# Fitting a nanobody to a VRR-NUC domain-containing protein

The surface this nanobody covers on its target, a VRR-NUC domain-containing protein, combines helices, a short stretch of strand and neighbouring loops. Hydrophobic side chains lie among acidic and basic ones, and exposed backbone offers hydrogen bonds.

Target sequence: MRESEIERRLAVSVKKMGGMAVKFTSPGLDGVPDRIVLLPGRKIAFVELKAPGKKPRPLQVKRMRQLKSLGFPVYVVDGVEQIGGVLDEICAT

Starting nanobody: QVQLVETGGGLVQPGGSLRLSCTASGFTFSHFDMNWVRQAPGKGLEWLSLIRSDGGSTSYADSVKGRFTISRDNAKNTLYLQMNSLQPDDTAVYFCARSVNGIPSLFLEWLHHWGQGTQVTVSS

Modelled complex:
Amino acid sequence: MRESEIERRLAVSVKKMGGMAVKFTSPGLDGVPDRIVLLPGRKIAFVELKAPGKKPRPLQVKRMRQLKSLGFPVYVVDGVEQIGGVLDEICAT
Amino acid sequence: QVQLVETGGGLVQPGGSLRLSCTASGFTFSHFDMNWVRQAPGKGLEWLSLIRSDGGSTSYADSVKGRFTISRDNAKNTLYLQMNSLQPDDTAVYFCARSVNGIPSLFLEWLHHWGQGTQVTVSS
Repeated sequence: MRESEIERRLAVSVKKMGGMAVKFTSPGLDGVPDRIVLLPGRKIAFVELKAPGKKPRPLQVKRMRQLKSLGFPVYVVDGVEQIGGVLDEICAT
Repeated sequence: QVQLVETGGGLVQPGGSLRLSCTASGFTFSHFDMNWVRQAPGKGLEWLSLIRSDGGSTSYADSVKGRFTISRDNAKNTLYLQMNSLQPDDTAVYFCARSVNGIPSLFLEWLHHWGQGTQVTVSS
């Protein structure tokens, strides 16, 4: 399974919930997570997408820890079977 | 509310076997990856194993690979750990924990839902 398939399935699932999964880029800050997930009710999380079995790079880990320290939810998703649980957690916030 | 309850701990002799169970309630069990983590006396937490939400793949820490087997039964909301060839340094409190972060071995501190733990003591 490729990372792009996981990305597509995430976007579809978020859209069905009335939300948006948007690409996150920051020209002045390397290693940020791939996506921001936005759901109704002011719910937000950062999601790093990986192909199955792949690990985040050290700079990506640093960025995810920084975002988590600010109180934002951060997830690493490397399989479509994880999408349901991620969305369950974001919705519970 | 999310609840995880571990059972099956106890005293076992070196070389012995033990099977732990973790019963889950208060959430959609099949949506989450499940983990076993242990804490030996006076030591930090050690991640041991993960099983994916659908049971399709597993991973293990090197310290237990080949000796421990993680499994799950989504119909019974139960996670299992079969522990074989136990040695005294396997003595610890064993916890189950749910996750959605795909690499808990890197982000153990991000696991927010844990059981209370079950004591395993390996002693002659």

Every structure here, and every verdict on whether a swap strengthens, weakens or maintains binding, is computed rather than measured. Each candidate is built on the template, the best design so far. Numbering runs sequentially along each chain, without an antibody scheme.

## Candidate 1

What does S53D/V100I, in CDR2 and CDR3, do?

Prediction: It is strongly damaging. In the template, Ser53 hydrogen-bonds to the backbone of target Glu81, while binder Val100 rests against target Tyr75, Gly85, Val86 and Glu89. The candidate cannot be placed reliably. Repulsion between the new aspartate and Glu81 is plausible but unconfirmed.

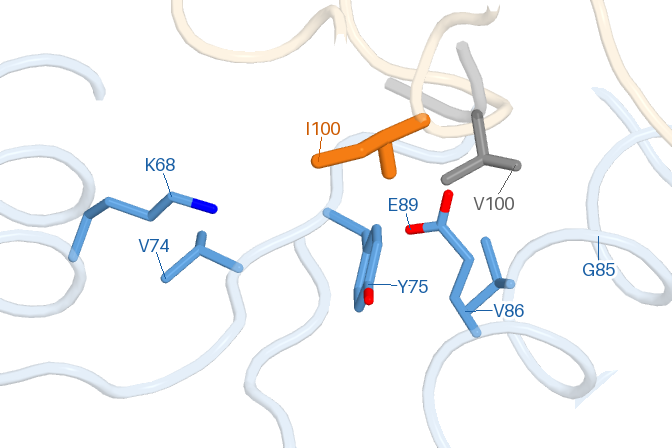
V100I near target Tyr75, Val86 and Glu89, with the old side chain gray, the new one orange and target residues blue. These views use one predicted model apiece and draw its polar contacts as dashes; the text follows the consensus of the predictions, so the two can differ.

## Candidate 2

How does F32S/I103W fare?

Prediction: The pair improves binding and becomes the template. In CDR3, Ile103 lies against target Lys55, Pro56 and Val76. Tryptophan covers target Lys54 through Pro56 and hydrogen-bonds to Asp78 and the Lys54 backbone. This may outweigh losses in CDR1, where serine gives up phenylalanine's contacts with target Gly85 and Glu89.

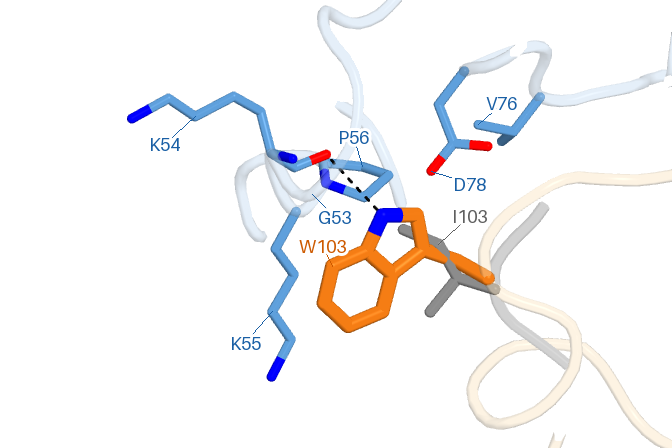
I103W beside target Lys54, Lys55, Pro56 and Asp78.

## Candidate 3

What follows from N101S/S105E in CDR3?

Prediction: The swaps are advantageous, and both are kept. Binder Ser101 retains asparagine's contact with target Tyr75 and adds a hydrogen bond to the Val76 backbone. Binder position 105 has no lasting partner before or after. The new bond may help, though neither swap is tested alone.

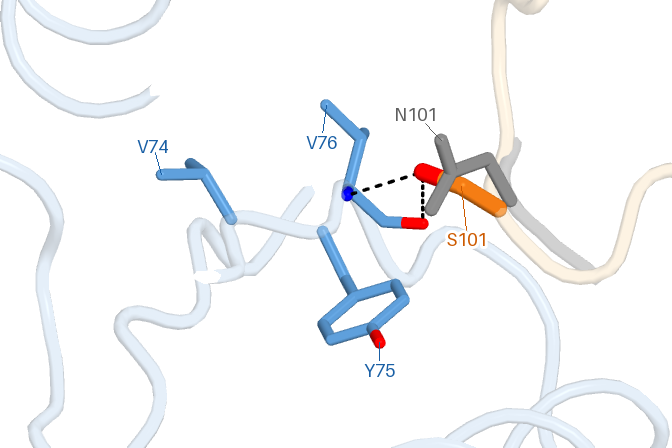
N101S beside target Val74, Tyr75 and Val76.

## Candidate 4

How does the template respond to D33S/W103I?

Prediction: Binding is impaired. Binder Asp33 only grazes target Gln82, and serine makes no stable contact. Isoleucine still meets target Lys55 and Pro56, but loses tryptophan's hydrogen bonds to target Lys54 and Asp78, a likely cost of the smaller, nonpolar side chain.

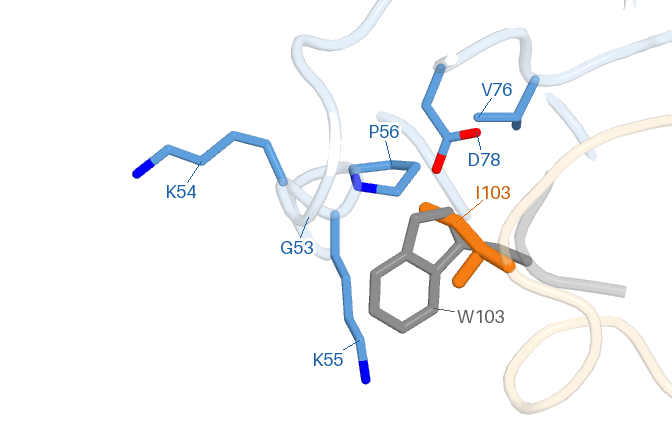
W103I near target Lys54, Lys55, Pro56 and Val76.

## Candidate 5

What about W103I/H112N, both in CDR3?

Prediction: This pairing is damaging. The nanobody shifts, its Ile103 settles against target Pro56 and Val61, and its Gly102 loses a backbone hydrogen bond with target Val76. Binder His112 has only a faint contact with target Glu89 to lose. Two setbacks sharing W103I suggest that the tryptophan matters.

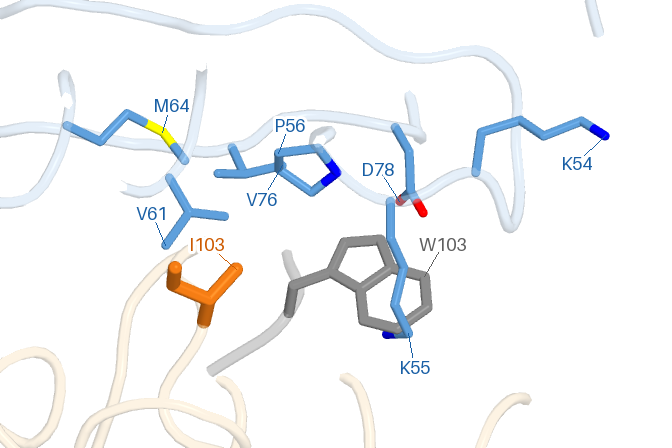
W103I with target Pro56, Val61 and Val76.

## Candidate 6

What happens with S101R/L106P/F107T?

Prediction: Binding is severely impaired. In the template, Ser101 bonds to the target strand, Leu106 touches target Lys55 and Pro56, and Phe107 lies along target Val61, Met64, Arg65 and Lys68. No dependable complex emerges for the candidate. Arginine could crowd the strand, proline could distort CDR3, and threonine offers less hydrophobic surface.

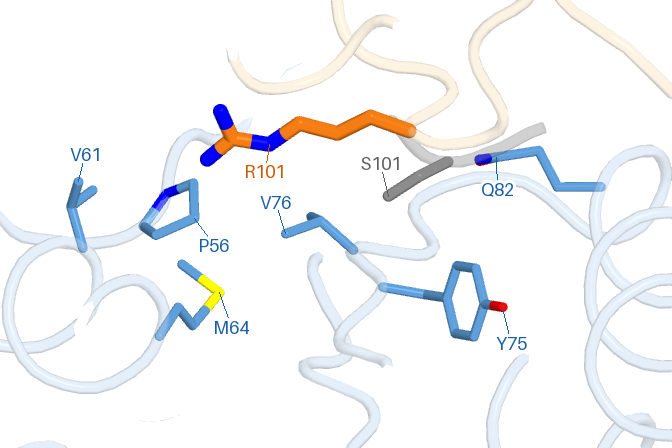
S101R near target Tyr75, Val76 and Gln82.

## Candidate 7

Where does G102Y/W103E lead?

Prediction: The pair is highly damaging. The model is too uncertain to show new contacts. Binder Gly102 normally pairs backbone to backbone with target Val76, where a tyrosine may not fit. Glutamate removes the ring covering target Lys54 through Pro56 and could repel nearby Asp78.

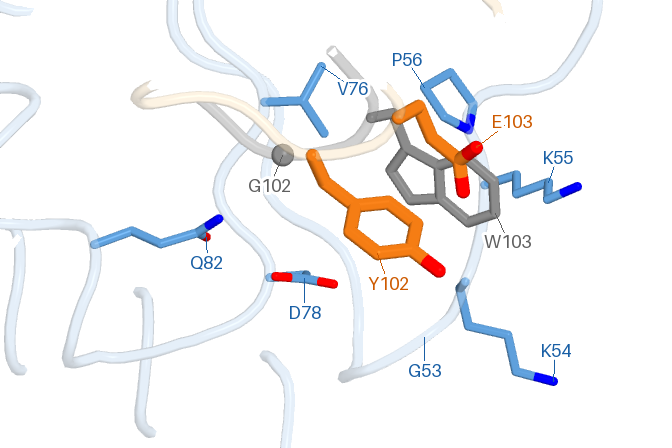
G102Y/W103E near target Lys54, Pro56, Val76 and Asp78.

## Candidate 8

What is the effect of D33E/D54N, in CDR1 and CDR2?

Prediction: It greatly impairs binding. Binder Glu33 gains a hydrogen bond to target Gln82, and binder Asn54 removes a negative charge near target Glu81. Elsewhere, binder Trp103 and Phe107 lose target Asp78 and Lys68, respectively. These mixed changes do not explain so large a drop.

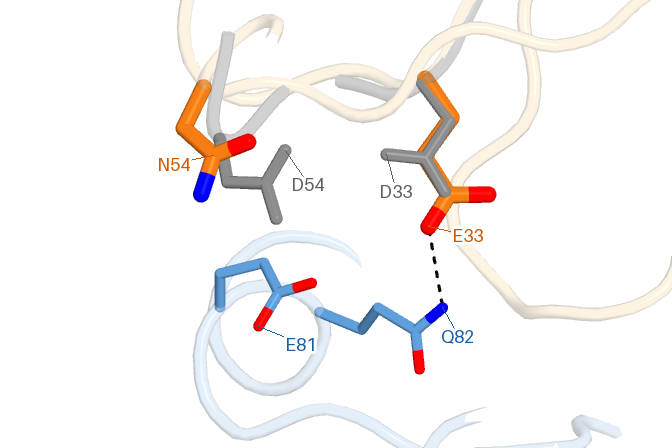
D33E/D54N beside target Glu81 and Gln82.

## Candidate 9

How does F107L/W110Y affect binding?

Prediction: It is very damaging. The template's Phe107 and Trp110 both lean on the target helix carrying Arg65 and Lys68. Smaller replacements may cover that helix poorly despite their similar chemistry, although there is no trustworthy pose to confirm this.

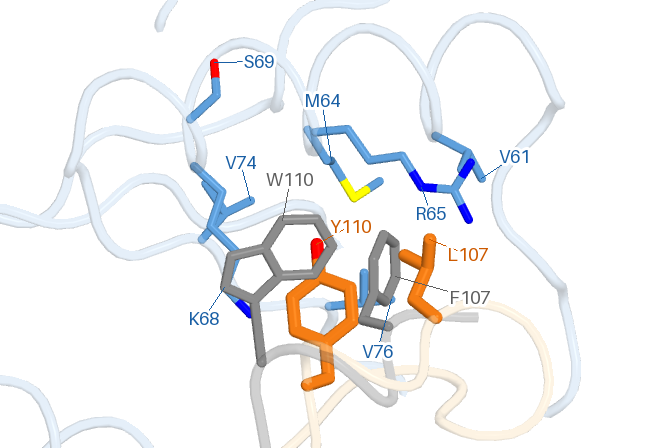
F107L/W110Y near target Val61, Met64, Arg65 and Lys68.

## Candidate 10

What comes of S101N/L106I?

Prediction: These swaps impair binding. Binder Asn101 still touches target Tyr75 but lacks serine's bond to the Val76 backbone. Binder Ile106 keeps leucine's contacts and adds target Val61, which binder Phe107 loses. Together with candidate 3, this suggests that a short hydroxyl side chain suits position 101.

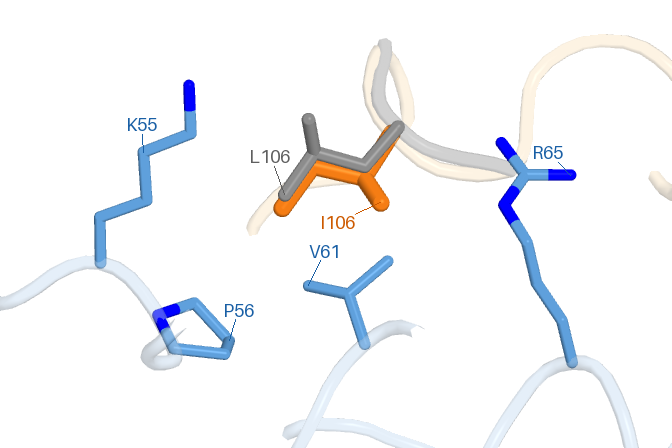
L106I among target Lys55, Pro56, Val61 and Arg65.

## Candidate 11

How does W103Y/W110E compare with the template?

Prediction: Binding is sharply impaired. The template's Trp103 covers the target loop around Lys55, and its Trp110 meets target Arg65 and Lys68. Glutamate might seem suited to those basic residues, yet the candidate finds no convincing placement. Charge may be a poor substitute for broad aromatic packing.

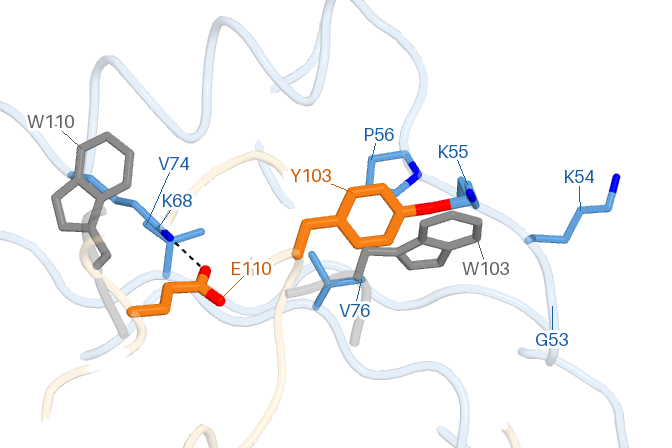
W103Y/W110E near target Lys54, Pro56, Lys68 and Val74.

## Candidate 12

What does R52K/V100I do?

Prediction: It is tolerated, with binding about the same, so the template stays. Binder Arg52 forms salt bridges with target Asp78 and Glu81, whereas lysine keeps only Glu81. Binder Ile100 preserves packing against target Tyr75, Val86 and Glu89. This casts suspicion on S53D in candidate 1, although the template differs.

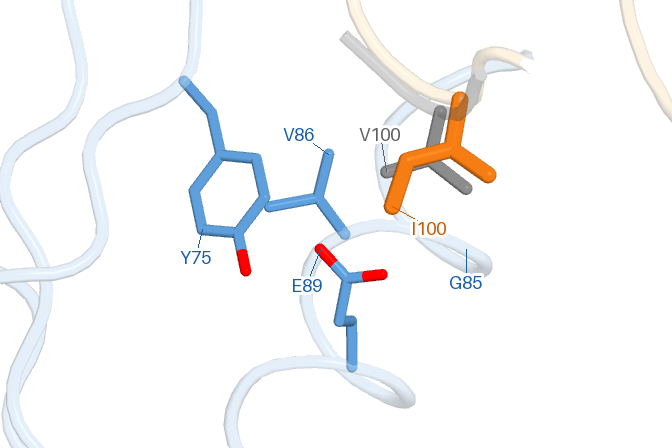
V100I among target Tyr75, Gly85, Val86 and Glu89.

## Candidate 13

What happens with S32F/D33S/H112N?

Prediction: Binding improves, and all three swaps enter the template. The restored Phe32 lies against target Gly85, Asp88 and Glu89, while binder His31 regains target Gly84 and its hydrogen bond to Asp88. Binder positions 33 and 112 give up only marginal contacts. A better-seated CDR1 is a plausible reason, but no swap is isolated.

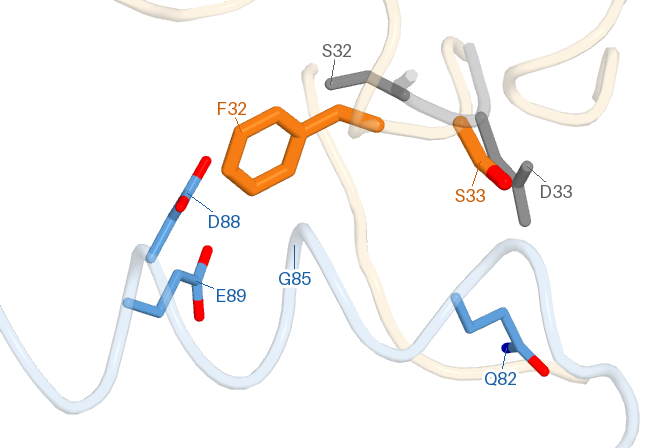
S32F/D33S near target Gln82, Gly85, Asp88 and Glu89.

## Candidate 14

How does F32Y/S101K fare?

Prediction: The combination is strongly damaging. Binder Tyr32 keeps target Gly85 and Glu89 but loses Asp88. Binder Lys101 touches target Tyr75, forfeits serine's bond to Val76 and brings a positive charge close to target Lys68. Repulsion and lost contacts may both contribute.

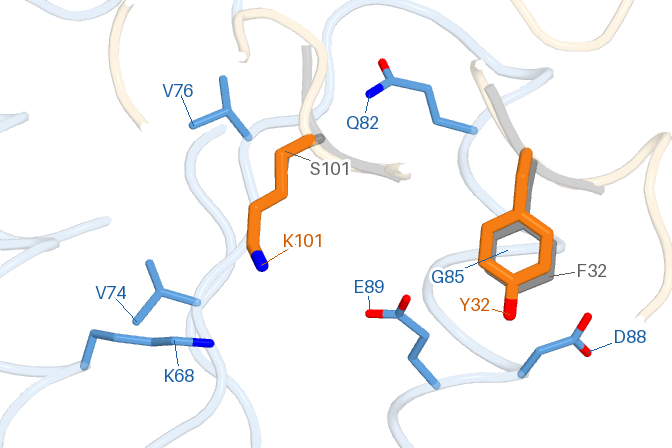
F32Y/S101K near target Lys68, Val76, Asp88 and Glu89.

## Candidate 15

What follows from R52L/R98Y, in CDR2 and CDR3?

Prediction: Binding is greatly impaired. Binder Arg52 pairs with target Asp78 and Glu81, and binder Arg98 with target Glu89. Leucine merely brushes Glu81, as tyrosine does Glu89. Removing both positive charges probably leaves this acidic surface poorly matched.

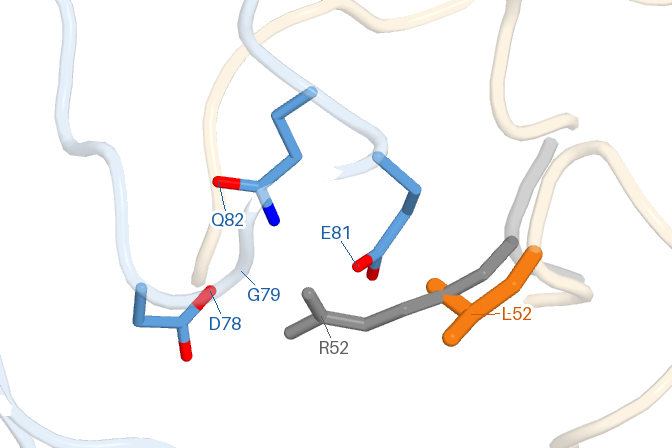
R52L beside target Asp78, Glu81 and Gln82.

## Candidate 16

What is the effect of V100H/W110I?

Prediction: It is severely damaging. Binder His100 retains target Tyr75 and Val86 but loses Gly85, Glu89 and the hydrogen bond to Gln82. Binder Trp110 spans target Met64, Arg65, Lys68 and Val74, whereas isoleucine holds none of them. Both replacements appear to fit their sites less well.

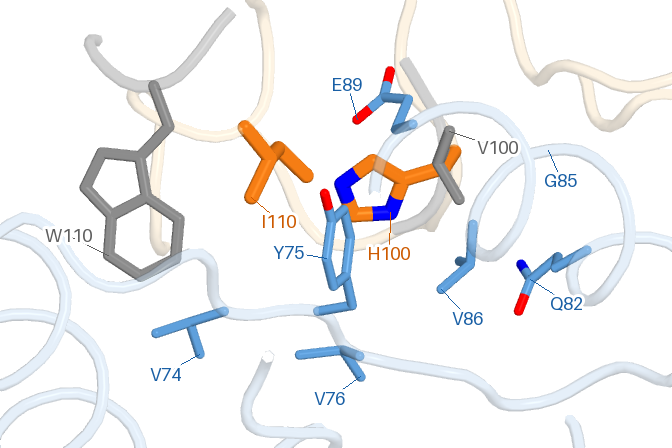
V100H/W110I near target Val74, Tyr75, Val86 and Glu89.

## Candidate 17

Where does G102D/E109W lead?

Prediction: The pair impairs binding. Binder Asp102 hydrogen-bonds to target Gln82, but loses glycine's backbone pairing with target Val76 and approaches the acidic Asp78 and Glu81. Binder Trp109 trades glutamate's salt bridge with target Arg65 for contact with Lys68. Poorer charge matching at both sites is a reasonable explanation.

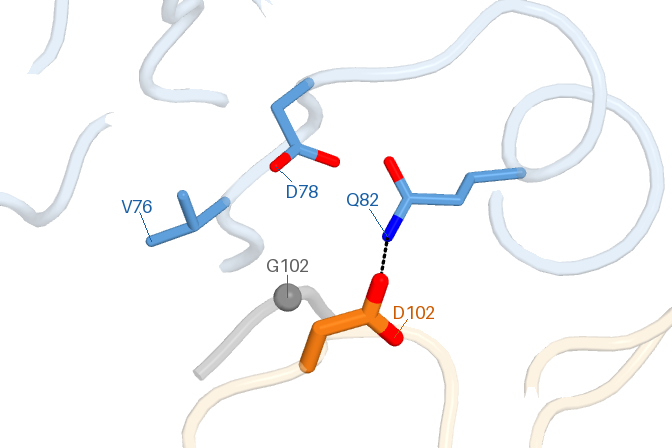
G102D beside target Val76, Asp78 and Gln82.

## Candidate 18

How does the template respond to R52T/S53K/L106F?

Prediction: The swaps are highly damaging. Binder Lys53 exchanges serine's bond to the backbone of target Glu81 for a salt bridge, and binder Phe106 adds target Val61 to leucine's contacts. However, binder Thr52 loses arginine's links to target Asp78, Glu81 and Gln82, and binder His31 releases target Gly84 and Asp88. The losses seem to outweigh the gains.

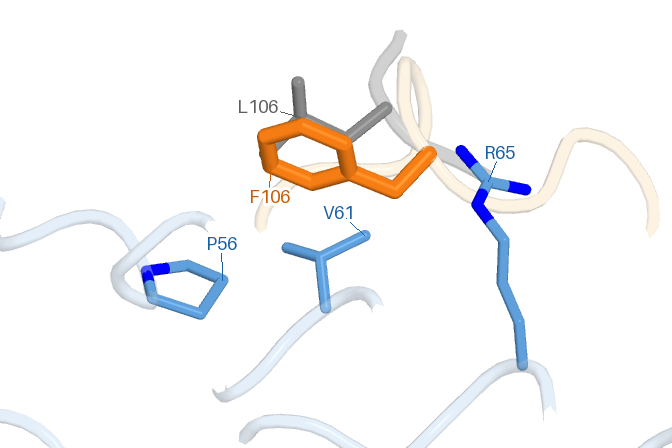
L106F beside target Pro56, Val61 and Arg65.

## The best design

Candidate 13 is the best overall and is predicted to bind far better than the start, with a confidently modelled interface. It carries D33S/N101S/I103W/S105E/H112N, and binder position 32 is back to its original phenylalanine.

Final sequence: QVQLVETGGGLVQPGGSLRLSCTASGFTFSHFSMNWVRQAPGKGLEWLSLIRSDGGSTSYADSVKGRFTISRDNAKNTLYLQMNSLQPDDTAVYFCARSVSGWPELFLEWLNHWGQGTQVTVSS

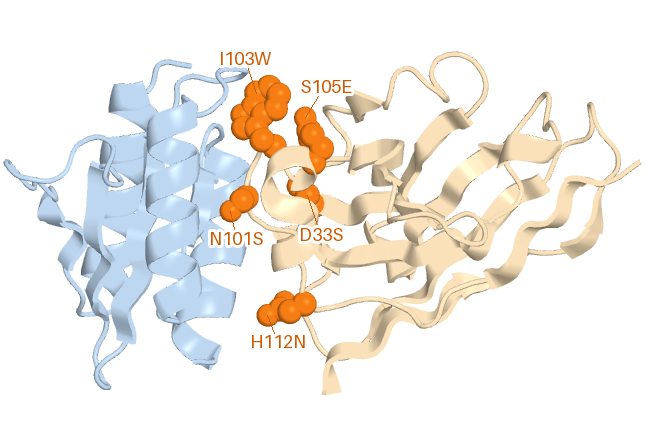
The whole final complex, with the target pale blue, the binder pale orange and side chains that differ from the start as orange spheres.

## What this target wants from a binder

The predictions favor large aromatic side chains in CDR3: Trp103 over the target loop from Gly53 to Pro56, and Phe107 and Trp110 against the target helix around Met64. In CDR1, they favor His31 and Phe32 against the target helix around Asp88.

Along the target strand, compact residues appear to fit best. Binder position 100 suits valine or isoleucine, while Ser101 and Gly102 hydrogen-bond to the backbone of target Val76.

The favored charges complement the target locally. Binder Arg52 faces target Asp78 and Glu81, with lysine tolerated in its place. Binder Arg98 meets target Glu89, and binder Glu109 meets target Arg65.

The predictions argue against acidic residues at binder positions 53 and 102, long basic residues at 101, loss of positive charge at 52, and smaller side chains at 103, 107 and 110. Because every candidate combines swaps, these preferences for individual positions remain inferences.